# Side-chain requirements of a nanobody modelled against a DUF1033 family protein

A loop glutamate, close in sequence to a pair of helical tryptophans, marked the site examined on a DUF1033 family protein from Bacillales. In the starting model, the nanobody met this glutamate with tyrosine and lysine side chains. All structures and changes in binding described here were computed, and none was measured.

Target sequence: MYEIIYMRADYEPWWQFEGWEEHIQERKVFDCEKSAEAGLSELISRFRQECEHEAEKDGKFWAFWNVKEVCYCEDCAEDLQLFHGLIVMKDGKPHPFSKK

Starting nanobody: QVQLQESGGGLVQPGGSLRLSCAASGFASSITKMYWVRQAPGEGREWVSVIRVKTGSTYYADSVKGRFTIARDNVKNTLYLLMDSLKSDDTAVYYCAAFVLNFYLDDAGYHWGQGTQVTVSS

Predicted structure:
């Protein structure tokens, strides 16, 4: 079972700091790998259109951001960079799609 | 423009220890997170550890948990990686990295150091 997670946080999705699940905005579930790949491609394409910057890790994490898009950190008493994070999940764990 | 300079790499035997340093200069007050990232020959980059500058929150890759410690001297703007119980698998170029957020300069991204070689060999 594949899921695509969309999260919004002041850090990249690959760190998964304690409490990271509180930042999940959307979770899409897919029956098979092909539909999950198509769903991910659509989301990546959308964020590439909306965001100036991106980074990818291990074929299972993506981060997108804009300089002017921030989130307030109460512990820091300041704005921090907002990251739009995408995570590919398989059976509840971050996992890349199969190689062709 | 943030500038990062690593030092402290070298040759060490398995089970040994090293301390890496990374001096940050330029617009260092714009740094929000700092990282250690390593790359072995022919491998991709492995994100080893991160520290949030303002809160001191840290995270480690599973491969180094319990052996490596990330720390930062806020006064000197210097990042450290204390490496204990070193293994041959730890052999790599170690890069210091910083995430910068500076609206005035329209700069929101990663800044990388030059790297320092760590070699663990008997």
């Amino acid at each position: 079972m594949y899921e695509i997670i969309y999260m919004r946080a002041d850090y990249e999705p690959w760190w998964q700091f304690e409490g990271w699940e509180e930042h999940i905005q959307e979770r899409k579930v897919f029956d098979c790998e092909k539909s999950a790949e198509a769903g991910l491609s659509e989301l990546i394409s959308r964020f590439r259109q909306e965001c100036e910057h991106e980074a990818e890790k291990d074929g299972k994490f993506w981060a997108f951001w804009n300089v002017k898009e921030v989130c307030y950190c109460e512990d820091c008493a300041e704005d921090l960079q907002l990251f739009h994070g995408l995570i590919v999940m398989k059976d509840g764990k971050p996992h890349p799609f199969s190689k062709k | 423009q943030v500038q990062l300079q690593e030092s402290g790499g070298g040759l060490v035997q398995p089970g040994g220890s090293l301390r890496l340093s990374c001096a940050a200069s330029g617009f260092a007050s714009s740094i929000t997170k700092m990282y250690w990232v390593r790359q072995a020959p022919g491998e991709g980059r492995e994100w080893v550890s991160v520290i949030r500058v303002k809160t001191g929150s840290t995270y480690y890759a599973d491969s180094v948990k319990g052996r490596f410690t990330i720390a930062r001297d806020n006064v000197k703007n210097t990042l450290y990686l204390l490496m204990d119980s070193l293994k041959s698998d730890d052999t790599a170029v170690y890069y210091c990295a910083a995430f910068v957020l500076n609206f005035y300069l329209d700069d929101a991204g990663y800044h990388w150091g030059q790297g320092t070689q760590v070699t663990v060999s008997s």

Residues were numbered sequentially along each chain, without an antibody numbering scheme. Each step mutated the current lead, the best binder so far, and its mutations were carried forward only if the variant ranked higher.

## 1. Tyrosine 110 to asparagine

When tyrosine 110 was mutated to asparagine, the predicted complex was far weaker. In the binder's CDR3, Tyr110 had hydrogen-bonded to target Glu12 and rested against both that residue and Trp65. The variant could not be placed reliably. Asparagine was probably too short to reach the glutamate or replace the ring's packing.

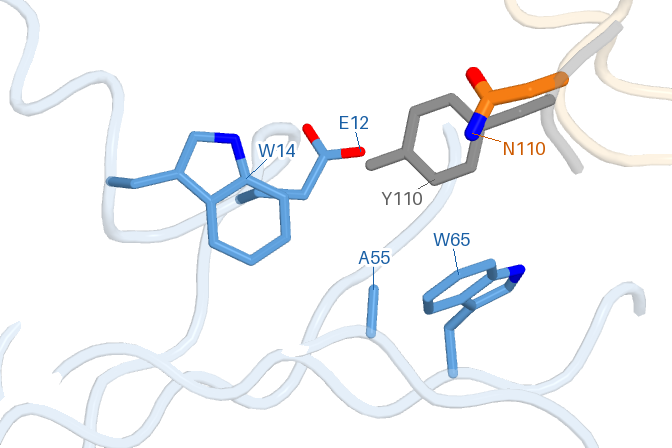
Tyrosine 110 (gray) to asparagine (orange), with target Glu12, Trp14 and Trp65 in blue. Dashes in these pictures mark polar contacts in a single prediction; the text follows the consensus of the predictions, so the two can differ.

## 2. Lysine 33 to tyrosine

With lysine 33 mutated to tyrosine, the binder was predicted to underperform the current lead. This CDR1 lysine had formed a salt bridge with target Glu12, and no dependable model emerged for its replacement. Either the lost charge or the added bulk may have been responsible.

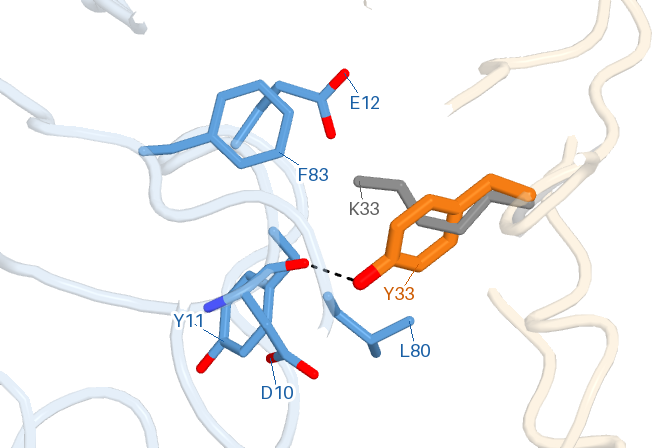
Lysine 33 to tyrosine, beside target Asp10, Tyr11 and Glu12.

## 3. Phenylalanine 99 to tyrosine

Relative to the current lead, mutating phenylalanine 99 to tyrosine weakened the modelled association. The CDR3 ring had lain against target Trp65, Gln81 and Phe83. The variant's placement was uncertain, but a hydroxyl may have been costly to bury in these largely aromatic surroundings.

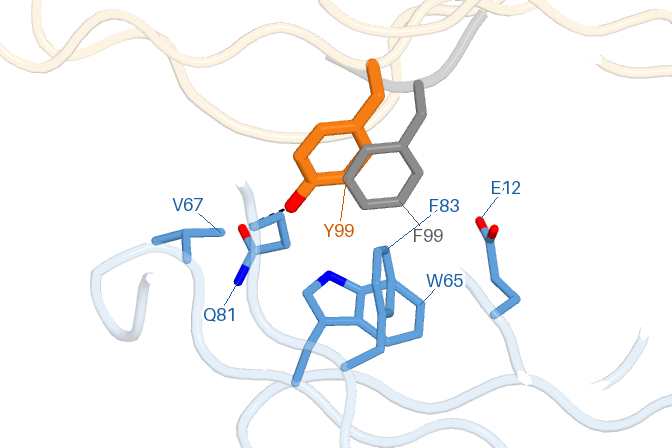
Phenylalanine 99 to tyrosine, among target Trp65, Gln81 and Phe83.

## 4. Valine 50 to tryptophan

Once valine 50 was mutated to tryptophan, the computed complex was weaker. In CDR2, the small valine had fitted against target Trp15 and Phe17. No convincing arrangement was found with tryptophan, whose indole probably needed more room than these rings left.

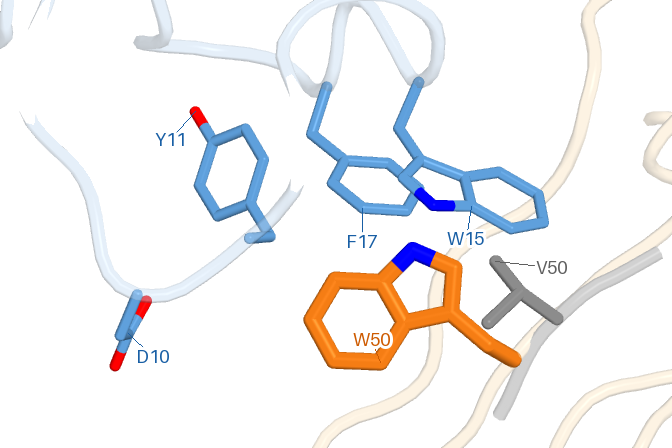
Valine 50 to tryptophan, near target Trp15 and Phe17.

## 5. Alanine 108 to valine

The alanine 108 to valine variant was predicted to perform much like the current lead and was not retained. Valine preserved this CDR3 position's contact with target Val67 but lost its backbone hydrogen bond to target Trp65, which also parted from binder Phe99. Binder Asp106 no longer lay near the like charge of target Glu52, perhaps offsetting those losses.

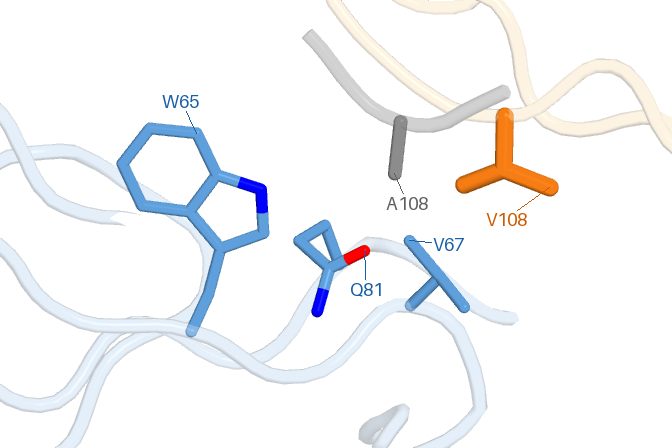
Alanine 108 to valine, with target Trp65, Val67 and Gln81.

## 6. Tyrosine 110 to phenylalanine

Compared with the current lead, mutating tyrosine 110 to phenylalanine greatly weakened the predicted association. Phenylalanine kept the ring but lacked the hydroxyl for bonding to target Glu12, and the binding geometry became uncertain. Together with step 1, this suggested that a polar group had to be held at the full reach of the ring.

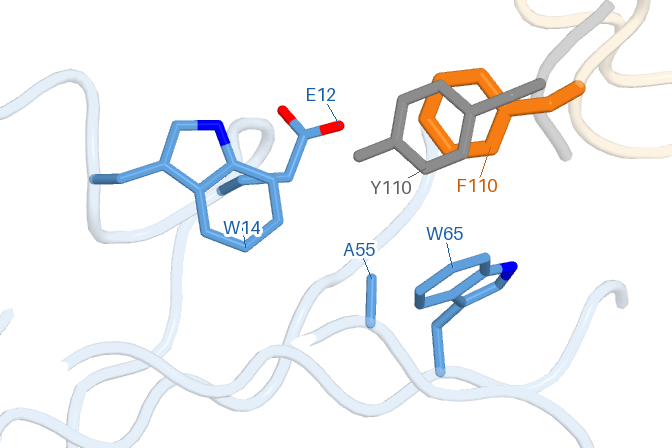
Tyrosine 110 to phenylalanine, beside target Glu12 and Trp65.

## 7. Leucine 101 to arginine

When leucine 101 was mutated to arginine, the predicted complex was tighter, and the variant became the current lead. The CDR3 leucine had leaned on target Leu80 and Gln81. Arginine stayed against Gln81 and hydrogen-bonded both to it and to the backbone of target Val67, which plausibly explained the gain.

Elsewhere, binder Lys33 gave up its salt bridge to target Glu12 and met target Tyr11. Binder Tyr59 reached target Gln16, while binder Phe103 eased away from Val67.

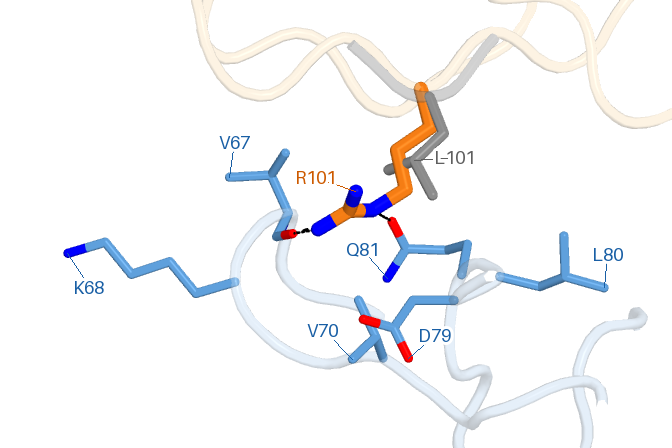
Leucine 101 to arginine, with target Val67, Leu80 and Gln81.

## 8. Mutations at positions 33, 99, 103 and 107

A binder combining lysine 33 to phenylalanine, phenylalanine 99 to tyrosine, phenylalanine 103 to arginine and aspartate 107 to glutamate was predicted to fall far below the current lead. Lys33 had hydrogen-bonded to the backbone of target Asp10, which a phenylalanine side chain could not do, and Tyr99 had already fared poorly alone. Binder Phe103 and Asp107 had only grazed the target. The variant had no trustworthy structure, and the loss could not be assigned to one mutation.

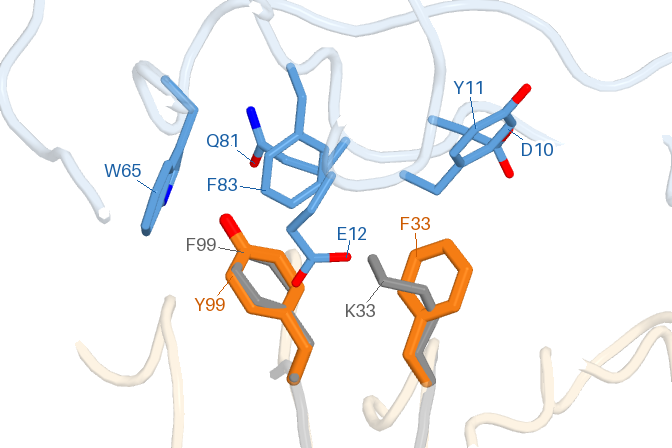
Lysine 33 to phenylalanine and phenylalanine 99 to tyrosine, superimposed on the earlier design's pose, with target Asp10, Tyr11, Trp65 and Phe83.

## 9. Arginine 101 to asparagine

Relative to the current lead, mutating arginine 101 to asparagine sharply weakened the computed association. Asparagine still hydrogen-bonded to target Gln81 but lost the packing against it and the bond to the target's Val67 backbone, although binder Phe103 regained contact with Val67. Polarity alone seemed insufficient without a longer side chain.

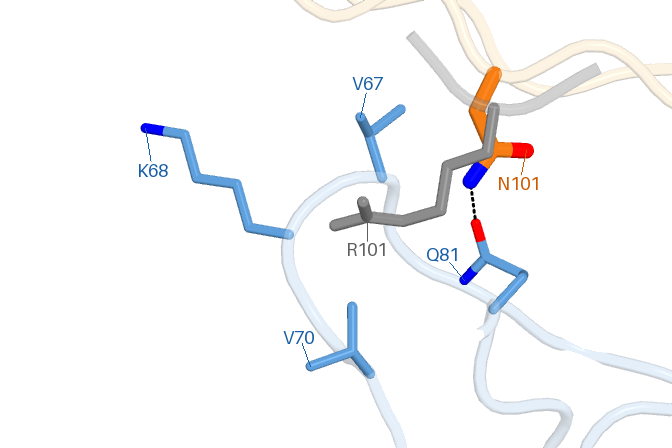
Arginine 101 to asparagine, near target Val67 and Gln81.

## 10. Arginine 52 to leucine

When arginine 52 was mutated to leucine, the modelled complex was much weaker. This CDR2 arginine had formed a salt bridge with target Asp10 and lain against target Phe17. The leucine variant found no well-defined position, consistent with a need for charge and reach beside the acidic loop.

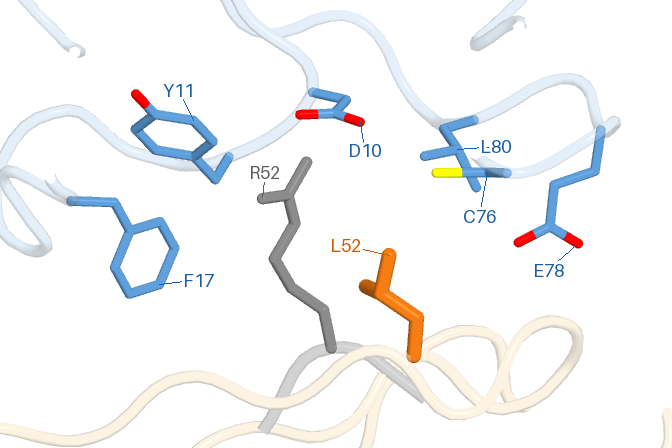
Arginine 52 to leucine, with target Asp10 and Phe17.

## 11. Mutations at positions 101, 104, 106 and 107

With arginine 101 to leucine, tyrosine 104 to serine, aspartate 106 to glycine and aspartate 107 to glutamate combined, the binder was predicted to underperform the current lead. Leucine touched target Leu80 but surrendered arginine's hydrogen bonds, and the contacts gained with target Tyr11 and Gln16 disappeared. Glycine removed the like charge near target Glu52, apparently without compensating. Binder position 104 had no stable contact in either form, and position 107 remained peripheral.

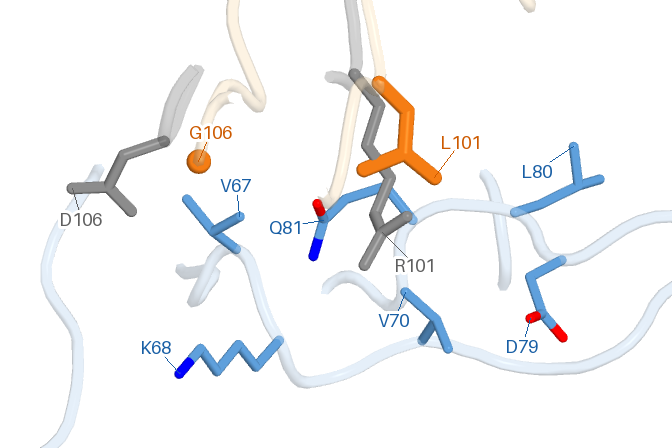
Arginine 101 to leucine and aspartate 106 to glycine, with target Val67, Leu80 and Gln81.

## 12. Aspartate 107 to glutamate

Against the current lead, mutating aspartate 107 to glutamate strengthened the predicted association, and it was carried forward alongside Arg101. Both acidic side chains merely brushed target Val67 from CDR3, so the contacts did not explain the gain.

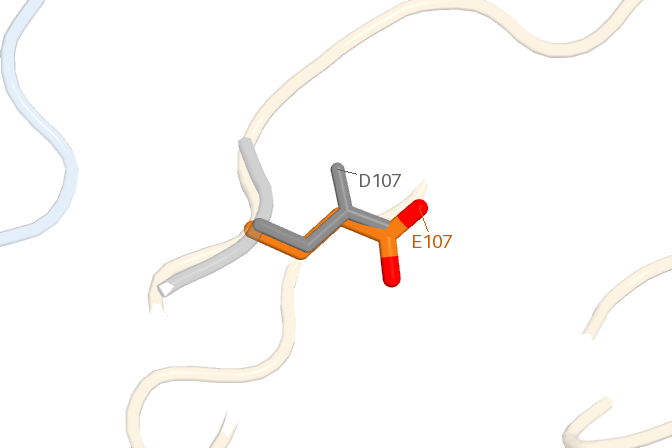
Aspartate 107 to glutamate, with no target residue near enough to be drawn.

## 13. Mutations at positions 32, 99, 101 and 106

When threonine 32 to valine, phenylalanine 99 to tyrosine, arginine 101 to tyrosine and aspartate 106 to glycine were introduced together, the predicted complex was far weaker. Its geometry could not be established. In the binder, Thr32 of CDR1 had scarcely reached target Leu80, and Asp106 had sat near target Glu52. The hydroxyl at position 99 and the removal of Arg101 were plausible causes, though neither was isolated here.

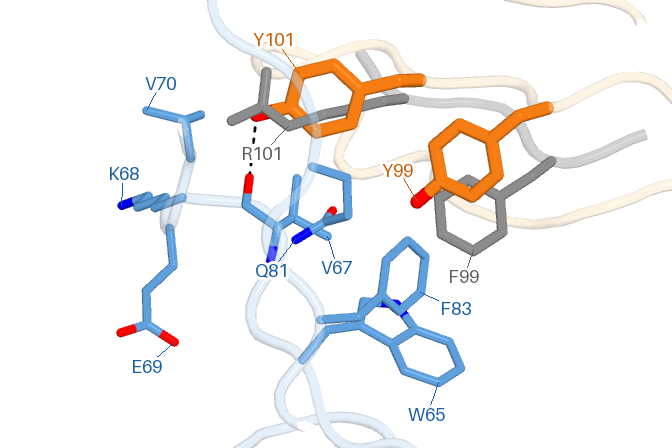
Arginine 101 to tyrosine and phenylalanine 99 to tyrosine, among target Trp65, Val67, Gln81 and Phe83.

## 14. Mutations at positions 55, 101, 104 and 106

A binder combining threonine 55 to serine, arginine 101 to leucine, tyrosine 104 to serine and aspartate 106 to glycine was predicted to outperform the current lead, and all four mutations were retained. In CDR2, Thr55 had only skimmed target Cys73 and Asp75, whereas serine settled against target Cys76. Binder Arg52 gained contact with target Leu80, while binder Lys33 and Val50 lost some aromatic neighbours. Leu101 and Gly106 touched the target lightly, and Ser104 made no lasting contact.

This variant differed from that of step 11 only at position 55. Serine therefore accounted for the difference between them, perhaps because shedding threonine's methyl group allowed a closer fit.

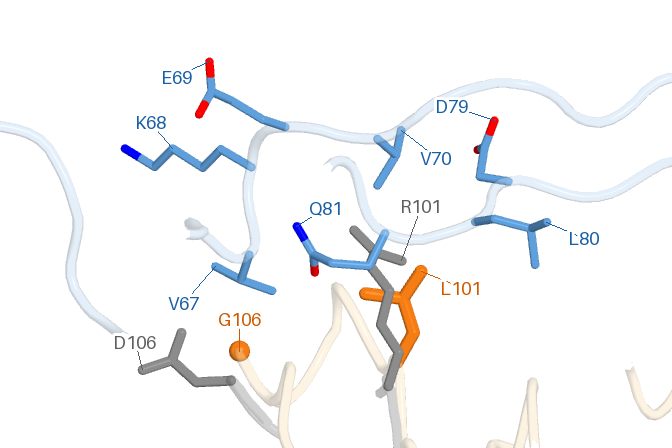
Arginine 101 to leucine and aspartate 106 to glycine, near target Val67, Val70, Asp79, Leu80 and Gln81.

## 15. Leucine 101 to glycine

Relative to the current lead, mutating leucine 101 to glycine greatly weakened the modelled association. Leucine had made only glancing contacts across target Val67, Val70, Asp79, Leu80 and Gln81, yet without it the binder could not be positioned with confidence. Its bulk may have covered this surface, or glycine may have left CDR3 too flexible.

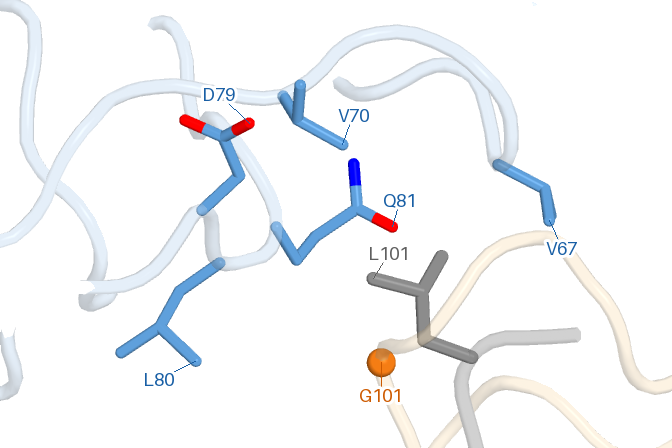
Leucine 101 to glycine, with target Val67, Asp79, Leu80 and Gln81.

## 16. Tyrosine 110 to leucine

When tyrosine 110 was mutated to leucine, the computed complex was far weaker. Leucine offered neither a hydrogen bond to target Glu12 nor an aromatic face for target Trp65, and no reliable structure resulted. As with phenylalanine, hydrophobicity alone appeared inadequate.

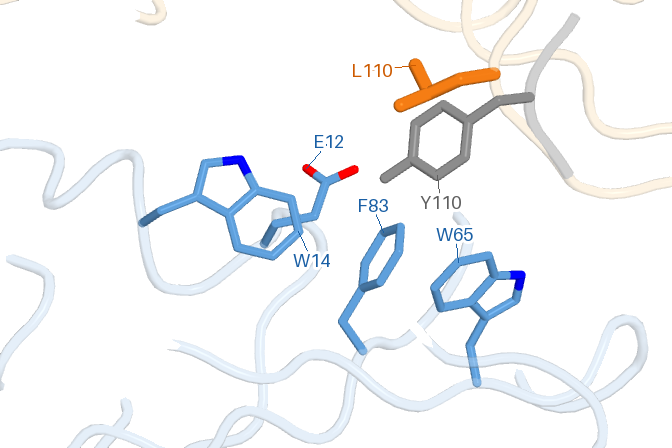
Tyrosine 110 to leucine, beside target Glu12, Trp65 and Phe83.

## 17. Serine 55 to leucine

The serine 55 to leucine variant was predicted to underperform the current lead. Leucine kept the contact with target Cys76 and added Cys73. Binder Arg52 exchanged target Leu80 for Tyr11 and Phe17, and binder Val50 also regained Phe17. Since serine had likewise surpassed threonine, small size seemed to matter more here than added contact.

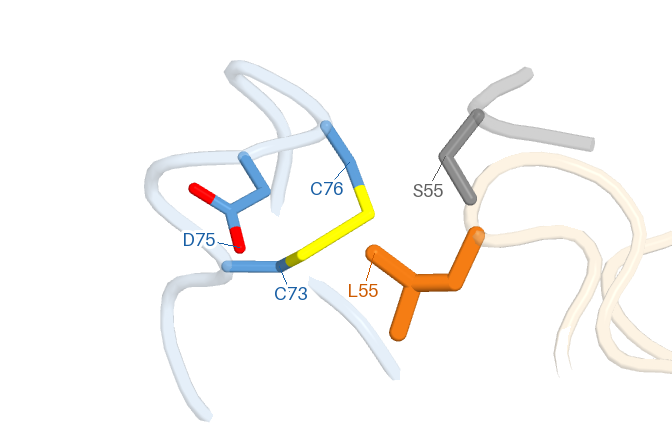
Serine 55 to leucine, with target Cys73, Asp75 and Cys76.

## 18. Lysine 54 to glycine

Compared with the current lead, mutating lysine 54 to glycine strengthened the predicted association, and the mutation was kept. The CDR2 lysine had rested on target Glu78, by then without the salt bridge of the starting model. Glycine only brushed target Asp75, Cys76 and Glu78, while binder Leu101 closed onto target Asp79. Less bulk or greater backbone freedom may have let the binder seat more comfortably.

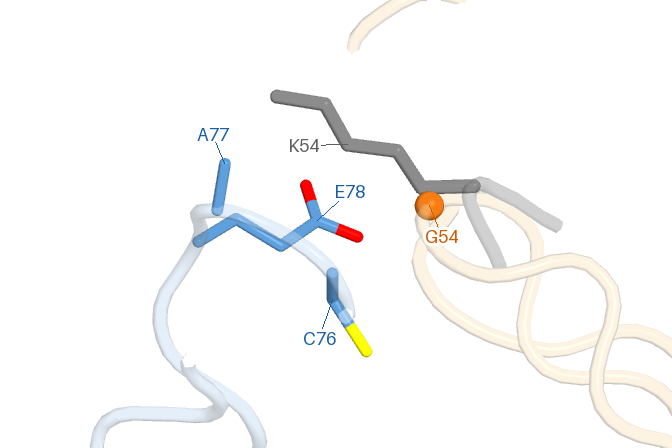
Lysine 54 to glycine, near target Cys76, Ala77 and Glu78.

## 19. Alanine 108 to tryptophan

When alanine 108 was mutated to tryptophan, the modelled complex was much weaker. Like valine, tryptophan stayed against target Val67 but cost target Trp65 both the backbone hydrogen bond and its contact with binder Phe99. Unlike valine, it also disrupted the packing of binder Tyr110 against target Glu12. New contacts from binder Thr32 and Val50 apparently could not offset this disturbance.

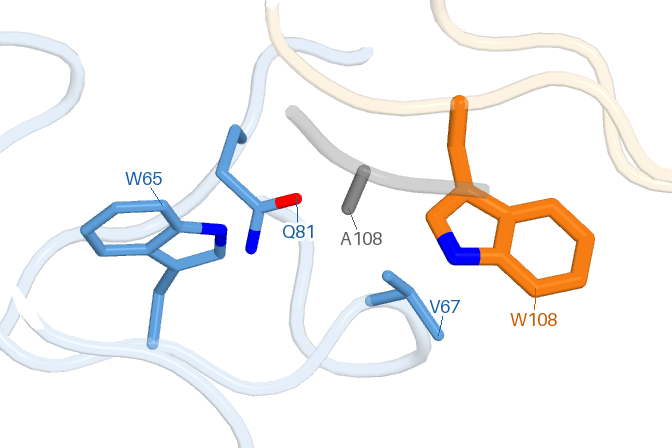
Alanine 108 to tryptophan, with target Trp65, Val67 and Gln81.

## The final design and the target's preferences

The variant from step 18 was the best of the series, with a confidently modelled interface and predicted binding far better than that of the start. It carried lysine 54 to glycine, threonine 55 to serine, tyrosine 104 to serine, aspartate 106 to glycine and aspartate 107 to glutamate.

Final nanobody: QVQLQESGGGLVQPGGSLRLSCAASGFASSITKMYWVRQAPGEGREWVSVIRVGSGSTYYADSVKGRFTIARDNVKNTLYLLMDSLKSDDTAVYYCAAFVLNFSLGEAGYHWGQGTQVTVSS

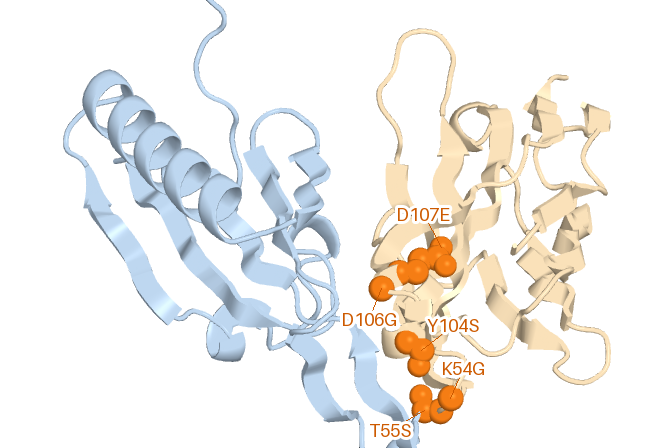
The final complex, with the target in pale blue, the binder in pale orange and side chains differing from the start as orange spheres.

The predictions favored specific polar partners for the target's acidic loop. Binder Tyr110, together with Tyr35, hydrogen-bonded to target Glu12, while binder Arg52 paired with target Asp10 and binder Lys33 bonded to that aspartate's backbone. Nonpolar packing surrounded these bonds, with binder Phe99 against target Trp65 and Phe83, and the compact binder Val50 against target Trp15. Binder Trp47 and Tyr59 covered further aromatic surface, although, like Tyr35, they were never varied.

Near target Cys76, the predictions favored small residues at binder positions 54 and 55. Position 101 suited leucine or arginine, position 108 accepted alanine or valine, and glutamate was preferred at 107 for no evident structural reason. The mutations at 104 and 106 were never tested alone. The predictions argued against replacing Tyr110 or Arg52, adding a hydroxyl to Phe99, placing asparagine or glycine at 101, and introducing large aromatic side chains at 33, 50 or 108.